# Mutations in an antibody Fv against a C-deglycosylation enzyme

Our target was the beta subunit of a bacterial C-deglycosylation enzyme.

Target sequence: MFDNYVFSENSCKNVLNKDGKIDGFQMKTLITYYRGVPVSMVHDVRVEVDGVEVPRESIKFSPNGEDYFTLDEMETVTTYRWEYGEEATVFVEREGGLSKGEHDVKLTTVLRVAYIPVPFEGTRTRKVVIE

Starting Fv, numbered sequentially along each chain: VH: QVQLQQSGPRLVRPSQTLSLTCAISGDSISGKNSLWSWIRQSPSRGLEWLGRTVVYFGGENDYAVSVKSRITVNPDTSRNQFTLQLNSVTPEDTALYYCAREYMGPYLIIFDYWGQGTLVTVSS VL: QSALTQPASVSGSPGQSITISCTGTSSDVGRKNRVTWYQQHPDKAPKVLLYYVSKRASGVSSRFSGSKSGNTASLTISGLQAEDQADYHCSSRTSDDLDVFGGGTKLTVL

Predicted complex (target, then binder):
């Protein structure tokens, strides 16, 4: 089932910025479609931590782990592709990242593929342990 | 459990259309993790993927570049089957033809169930 | 010509290890984790051995292992046994989402 692809196992971790401070957390996701799409077809990304949705503005998406886009920027990104079977990165800006201990982290991705009127939505929740 | 049963003629004349049918049991052609493919095998070319159809997503079929101008793969959801049509055949199209399920999982791009194979000879 | 290049044949004696190569391009084998291996005995359809370069299908012996470097994937069979005599096929998916196969390798166990 494609929902099992949405949130890669053991991929959620805090991330250090250039200054060595934790400025967010990230997770990995696989496409919920049978082929690759341009990033502009990624309609939405949503993240909940312990039942609370993170601000939309705090989310960045990278199809290759190197080039990051805000959700608003993605609407115009036609030259970067999210390929089938290749992990994309979802980064959430958050000072201090996730606190130590257990968290329930829910990732939702929404694709809107040209000429298909119903978006493809996938969602998965995982328990994440921050040590 | 999942079985793919092929049918169709075994002898086709040059310039005619090769038509084969693959009937599916134990699974639905509309399954969200399943693509449905035709693959052929010959001594000179080995295994050759020809094309696929997918029902769940409503998306476009994909076809190998070598046959794209001559091939059509059609699903029939009411009969839980799919067909291969290969137009304008030549003796080079002589091969053992398989239908197969292309299963998609987190780390999978695999052909996990195959039909019994149909040896099609193209000869006058 | 097949899209992926495999040796036409390889041979080995029982107990030996053998390796079968599969060479493609940066658009298929060279892309991350896009390699599947099949075993085919005479008069039978191919059967999955390895997928995702190195993951074994259910019921496949740990004597079968896979690896990749650049545009070349390798299937290694250790402790060769008579029942390993078969044809071996690699496959990949191109960046255009097309499936491609190698030409196949006939393994003879002497």
């Amino acid at each position: 089932m494609f929902d099992n692809y949405v949130f890669s196992e053991n991929s959620c971790k805090n991330v250090l910025n250039k200054d060595g401070k934790i400025d967010g957390f990230q997770m990995k996701t696989l496409i919920t479609y049978y082929r690759g799409v341009p990033v502009s077809m990624v309609h939405d990304v949503r993240v909940e931590v312990d039942g609370v949705e993170v601000p939309r503005e705090s989310i960045k998406f990278s199809p290759n782990g190197e080039d990051y886009f805000t959700l608003d920027e993605m609407e115009t990104v036609t030259t970067y592709r999210w390929e089938y079977g290749e992990e994309a990165t979802v980064f959430v800006e958050r000072e201090g990242g996730l606190s130590k201990g257990e968290h329930d982290v829910k990732l939702t991705t929404v694709l809107r593929v040209a000429y298909i009127p119903v978006p493809f939505e996938g969602t998965r929740t995982r328990k994440v342990v921050i040590e | 459990q999942v079985q793919l049963q092929q049918s169709g003629p075994r002898l086709v004349r040059p310039s005619q259309t090769l038509s084969l049918t693959c009937a599916i049991s134990g699974d639905s052609i509309s399954g969200k993790n399943s693509l449905w493919s035709w693959i052929r095998q010959s001594p000179s070319r080995g295994l050759e993927w020809l094309g696929r159809t997918v029902v769940y997503f409503g998306g476009e079929n994909d076809y190998a570049v070598s046959v794209k101008s001559r091939i059509t793969v059609n699903p029939d959801t009411s009969r839980n089957q799919f067909t291969l049509q290969l137009n304008s055949v030549t003796p080079e199209d002589t091969a053992l033809y398989y239908c197969a399920r292309e299963y998609m999982g987190p780390y999978l791009i695999i052909f996990d169930y195959w039909g019994q194979g149909t040896l099609v000879t193209v000869s006058s | 010509q097949s899209a992926l290049t495999q040796p036409a044949s390889v041979s080995g004696s029982p107990g030996q290890s053998i390796t079968i190569s599969c060479t493609g391009t940066s658009s298929d084998v060279g892309r991350k984790n896009r390699v599947t291996w099949y075993q085919q005995h005479p008069d039978k359809a191919p059967k999955v051995l390895l997928y995702y370069v190195s993951k074994r299908a259910s019921g496949v012996s740990s004597r079968f292992s896979g690896s990749k470097s650049g545009n070349t994937a390798s299937l290694t069979i250790s402790g060769l046994q008579a029942e390993d005599q078969a044809d071996y096929h690699c496959s990949s998916r191109t960046s255009d989402d097309l499936d491609v196969f190698g030409g196949g390798t006939k393994l003879t166990v002497l």

Nothing was measured in the laboratory; structures and binding effects alike were computational predictions.

## Round 1: VH V54W

We began in CDR-H2, where VH V54 rested against target Y34 and was replaced by tryptophan. The variant was predicted to bind more weakly than the start, which remained the running best. No reliable pose emerged, so we could only suspect that the indole was too large for a space that had held valine.

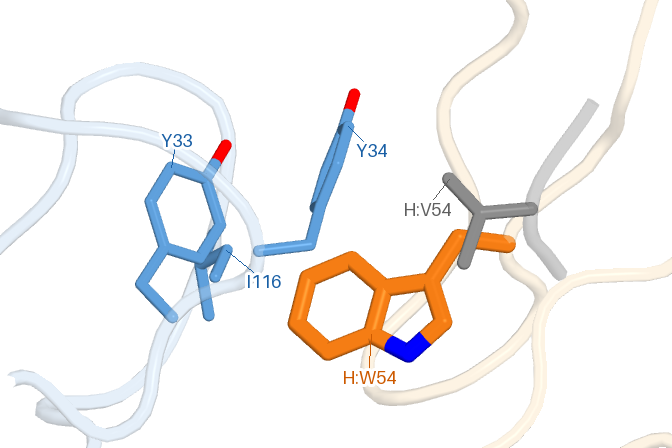
VH V54W, with the old side chain in gray, the new one in orange, and target Y33, Y34 and I116 in blue. Here and below, any dashes link polar atoms that lie close in one sampled model; the text counts only contacts that most of the models share.

## Round 2: VH F57V

Further along that loop, VH F57 lay among the aromatic rings of target F2, Y33, Y34 and F120. Changing it to valine was disfavored by the calculation, and phenylalanine stayed. The new pose was too uncertain to interpret, but a short, branched side chain probably could not span that aromatic patch.

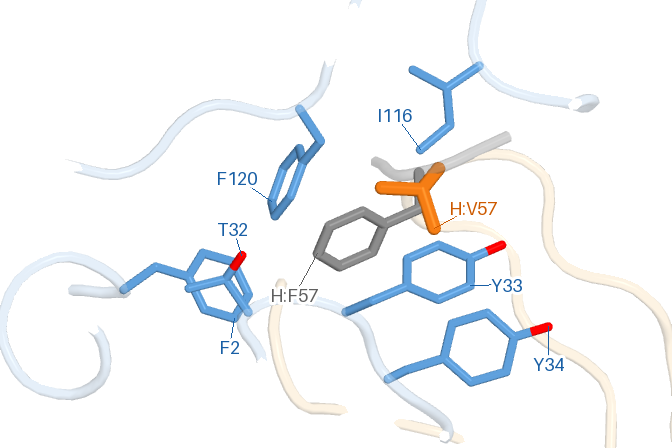
VH F57V beside target F2, Y33, Y34 and F120.

## Round 3: VH P106I

In CDR-H3, isoleucine took the place of VH P106, which leaned on target Y5. This variant was inferior by the score and was set aside. It could not be placed on the target with confidence. Proline restricts the backbone, so its removal may have loosened a useful loop shape.

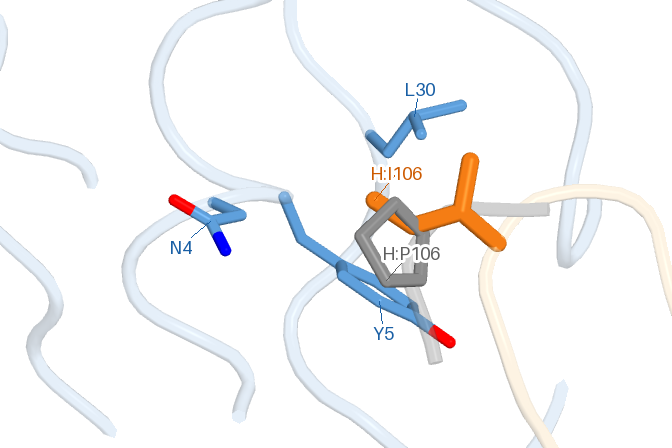
VH P106I with target N4, Y5 and L30.

## Round 4: VH K32R + VH G105Y

Next came a pair of mutations. VH K32, in CDR-H1, touched target M1 and F2, while VH G105, in CDR-H3, hydrogen bonded through its backbone to target Y5. The pair was predicted to bind far more tightly and became the running best.

VH R32 kept the contact with target F2. The VH Y105 backbone now bonded to target Y84 as well as Y5, and nearby VH Y107 settled against target E87. Replacing a flexible glycine may have steadied the loop, although this round alone could not divide the credit.

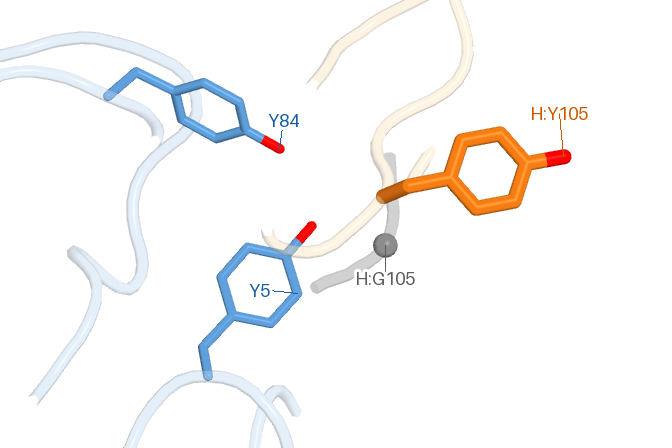
VH G105Y with target Y5 and Y84.

## Round 5: VL R34K + VL D97H

On the light chain, VL R34 in CDR-L1 formed a salt bridge with target E86. VL D97, in CDR-L3, lay against target R35, paired with the charges of R35 and R81, and bonded to the G36 backbone, though it sat near acidic E83. With lysine and histidine substituted, the design was expected to be a much weaker binder, and we kept neither.

VL K34 bonded to the target Y84 backbone, and VL H97 touched target Y34 and R35, bonding to the former's backbone. The salt bridges at both positions were gone, as were hydrogen bonds from VH Y105 and Y107. Lost charge pairing and a disturbed CDR-H3 were both plausible causes.

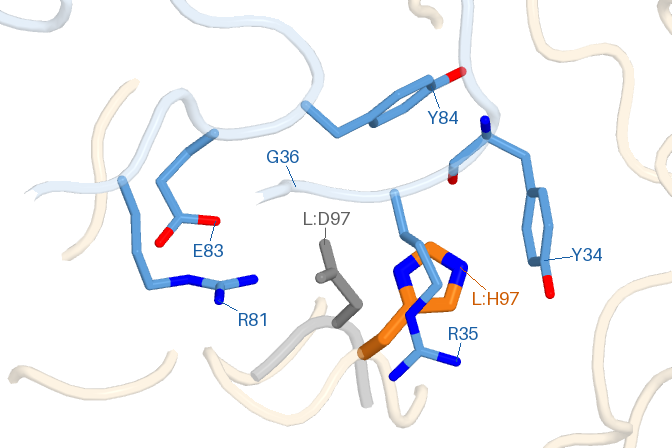
VL D97H among target Y34, R35, G36, R81 and E83.

## Round 6: VH R32P + VH Y107R

Here proline replaced VH R32, which touched target F2. Arginine replaced VH Y107, which lay against target L30 and E87 and hydrogen bonded to the latter. The calculation had no real preference, so the running best stood.

VH P32 touched target M1 and F2, while VH R107 made a salt bridge with target E87 but no longer reached L30. VL R31 also lost its bridge to target E86. Gains and losses may simply have cancelled.

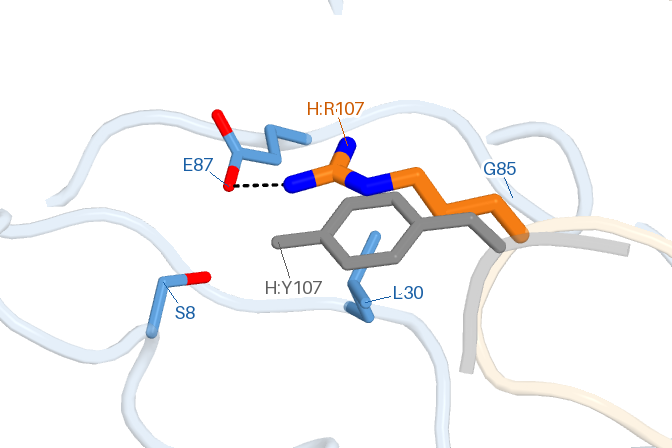
VH Y107R near target L30, G85 and E87.

## Round 7: VH I109N + VL R34K

VH I109, a CDR-H3 residue resting on target Y84, became asparagine, and VL R34, the partner of target E86, again became lysine. Weaker binding was predicted, and the pair was dropped.

This time VL K34 preserved the salt bridge and also bonded to the target Y84 backbone. VH N109, however, found no lasting contact, and VH Y105 lost its bond to target Y5. That suggested a cost for removing hydrophobic packing, though neither mutation was tested alone.

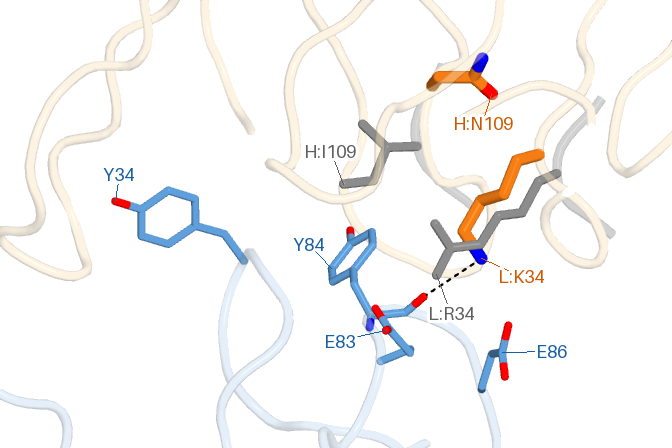
VH I109N + VL R34K with target Y34, E83, Y84 and E86.

## Round 8: VH L108A

One position earlier in CDR-H3, VH L108 only grazed target Y84. Trimming it to alanine gave a variant that was superior by the score, and we carried it forward.

The alanine was just as peripheral, but VH M104 now reached target Y33 and VH I109 reached target Y34. Some polar contacts disappeared, including the bridges from VL R31 and R34 to target E86. Perhaps shedding bulk let the loop's neighboring residues settle more closely.

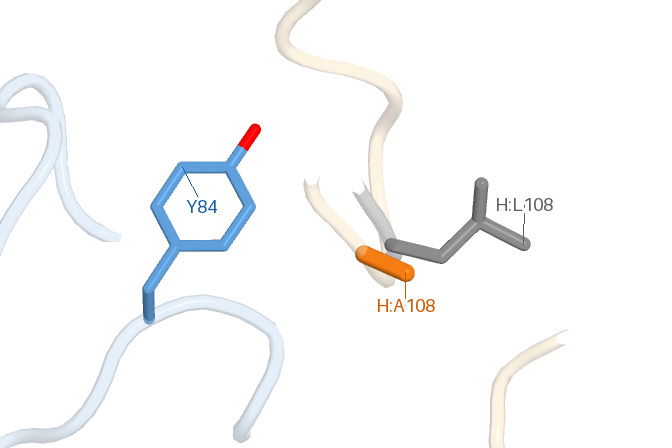
VH L108A beside target Y84.

## Round 9: VH P106V

We then returned to VH P106, still against target Y5, with a valine. The calculation disfavored it relative to the running best, so proline remained. Valine kept the packing and even added a backbone hydrogen bond to target Y5, so the contacts did not explain the result. As with isoleucine, the missing ingredient may have been proline's rigidity.

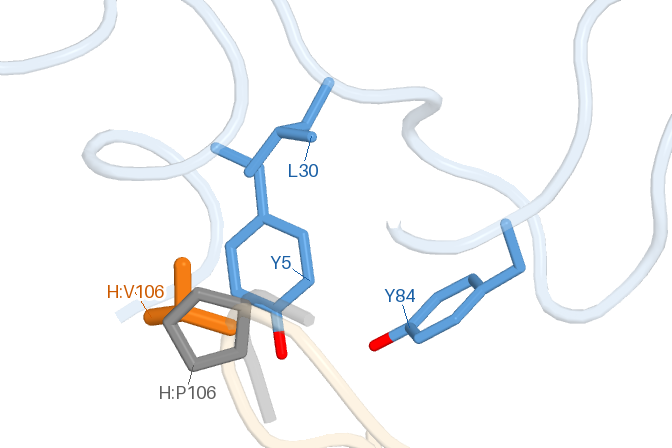
VH P106V with target Y5, L30 and Y84.

## Round 10: VL K32R

In CDR-L1, VL K32 lay alongside target E86 and was exchanged for arginine. Predicted binding was essentially unchanged, and we retained lysine. The arginine made salt bridges with target E83 and E86, but hydrogen bonds from VL D96 and D97 to target R35 and G36 disappeared. Those losses, or the cost of stripping water from charged groups, may have offset the benefit.

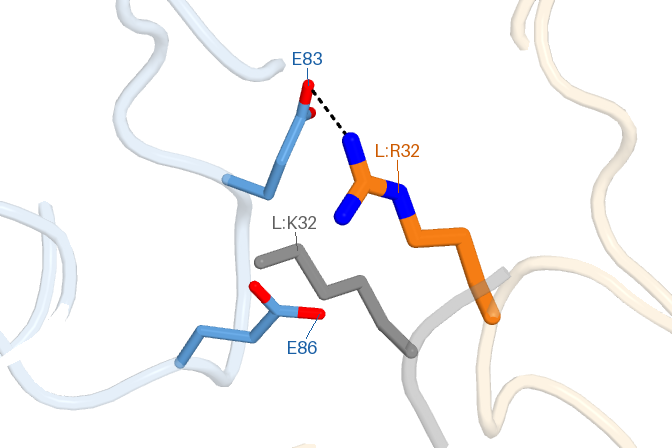
VL K32R with target E83 and E86.

## Round 11: VL R31Y

Its neighbor VL R31 formed a salt bridge with target E83 while sitting close to positively charged target R81. With tyrosine there, the design was expected to be a stronger binder, and it became the running best.

VL Y31 both packed against and hydrogen bonded to target E83. A neutral ring probably held that partner without repelling the nearby arginine, which apparently outweighed lost contacts such as the bond from VL R93 to the target Y34 backbone.

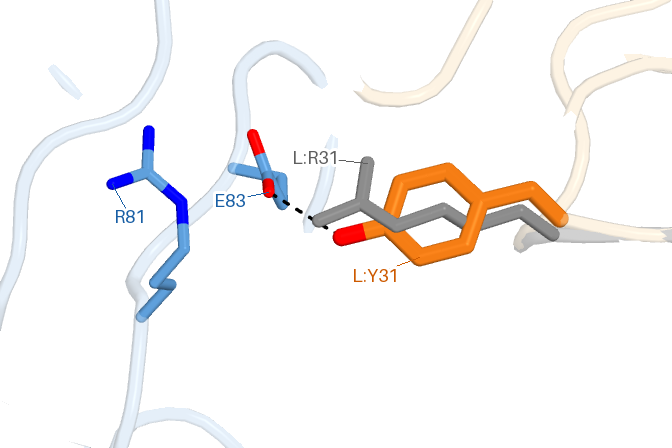
VL R31Y with target R81 and E83.

## Round 12: VH M104W + VL D97Q

VH M104, in CDR-H3, touched target Y34 and Y84 and bonded through its backbone to target Y5, while VL D97 formed a salt bridge with target R35. They became tryptophan and glutamine. By the score the result was far inferior, and it went no further.

The tryptophan spread across target F2, Y5, T32, Y33, Y34 and Y84, but the backbone bond vanished and VH Y107 let go of target E87. Glutamine still touched target R35, without the charge pairing. The bulky ring may have displaced the loop, the lost bridge may have mattered, or both.

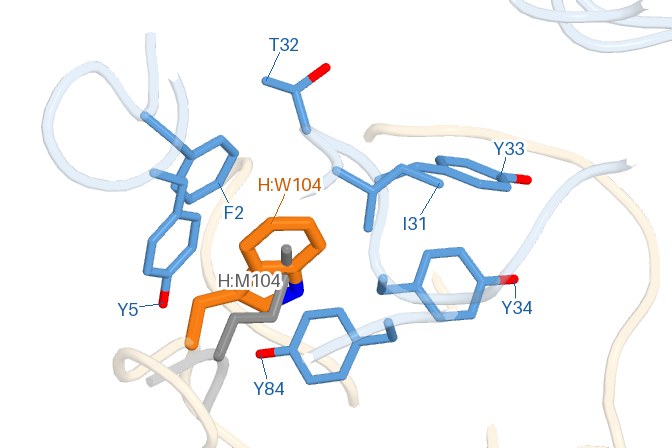
VH M104W among target F2, Y5, Y33, Y34 and Y84.

## Round 13: VH I109Y + VL D97P

Tyrosine next replaced VH I109, which lay against target Y34 and Y84, and proline replaced VL D97, the partner of target R35. This combination was predicted to bind much more weakly, leaving the running best in place.

VH Y109 kept its packing and added a hydrogen bond to the target Y34 backbone. VL P97 touched target R35 but could not pair with its charge, and VL Y52 lost a bond to target E86. Suspicion again fell on losing the aspartate, although crowding by tyrosine could not be excluded.

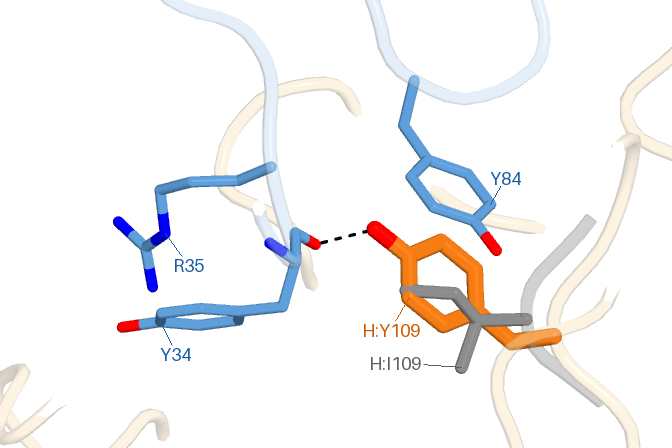
VH I109Y with target Y34, R35 and Y84.

## Round 14: VH F57Y

Back in CDR-H2, this mutation added a hydroxyl to VH F57, then touching target Y33, Y34 and F120. The two designs were about level by the score, and phenylalanine was retained. Tyrosine met the same partners, though VL D96 lost its backbone bond to target R35. Taken with the valine result, this suggested that the ring was what mattered.

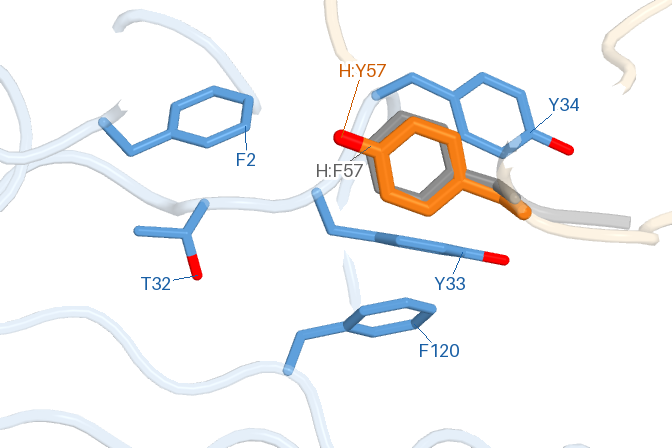
VH F57Y beside target Y33, Y34 and F120.

## Round 15: VH Y105S

VH Y105, whose backbone bonded to target Y84, was reduced to serine. The variant was expected to be a weaker binder, so tyrosine stayed.

Serine's backbone bonded to both target Y5 and Y84, yet VH I109 lost touch with target Y34 and VL D96 lost its bond to target R35. Tyrosine therefore seemed to help indirectly, perhaps by supporting a loop shape that serine and glycine held less well.

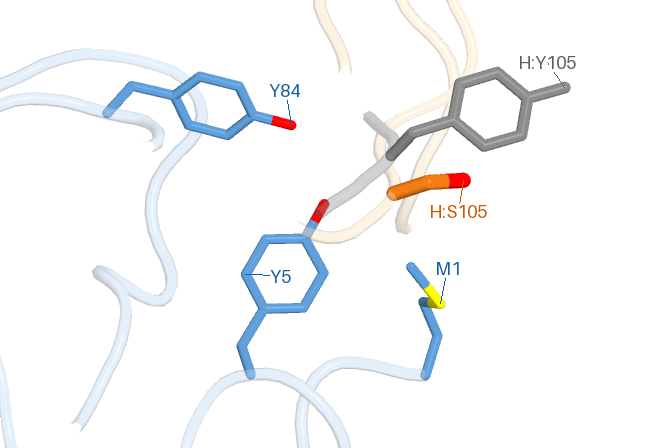
VH Y105S with target M1, Y5 and Y84.

## VH K32R + VH G105Y + VH L108A + VL R31Y

The best design overall carried these four mutations and was predicted to bind far more tightly than the start, with a confidently modelled interface.

Its sequence was: VH: QVQLQQSGPRLVRPSQTLSLTCAISGDSISGRNSLWSWIRQSPSRGLEWLGRTVVYFGGENDYAVSVKSRITVNPDTSRNQFTLQLNSVTPEDTALYYCAREYMYPYAIIFDYWGQGTLVTVSS VL: QSALTQPASVSGSPGQSITISCTGTSSDVGYKNRVTWYQQHPDKAPKVLLYYVSKRASGVSSRFSGSKSGNTASLTISGLQAEDQADYHCSSRTSDDLDVFGGGTKLTVL

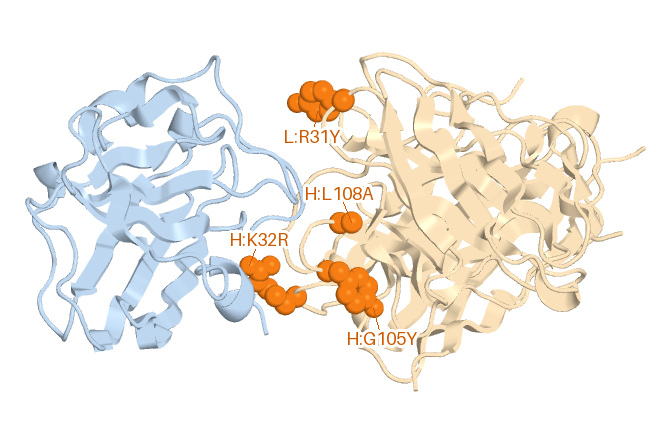
The whole final complex, with the target in pale blue, the binder in pale orange, and side chains that differ from the start as orange spheres.

So what did this target want? The predictions favored hydrophobic packing on its aromatic residues: a phenylalanine or tyrosine at VH 57 against target Y33, Y34 and F120, a compact valine at VH 54, and VH M104 and I109 against target Y34 and Y84. In CDR-H3 they preferred tyrosine at VH 105, proline at VH 106 against target Y5, and a small residue at VH 108.

On the polar side, they favored neutral tyrosine at VL 31, near target R81 and E83, and designs that kept VL R34 by the target's glutamates and VL D97 on target R35. Every variant lacking that aspartate was strongly disfavored, although each carried a second mutation.

The calculations argued against shrinking VH 57 or 105, replacing VH P106, and putting tryptophan at VH 54. Less certainly, they discouraged large rings at VH 104 or 109 and a small polar residue at VH 109. They favored keeping the packing and the existing charge pair with target R35 over simply adding contacts.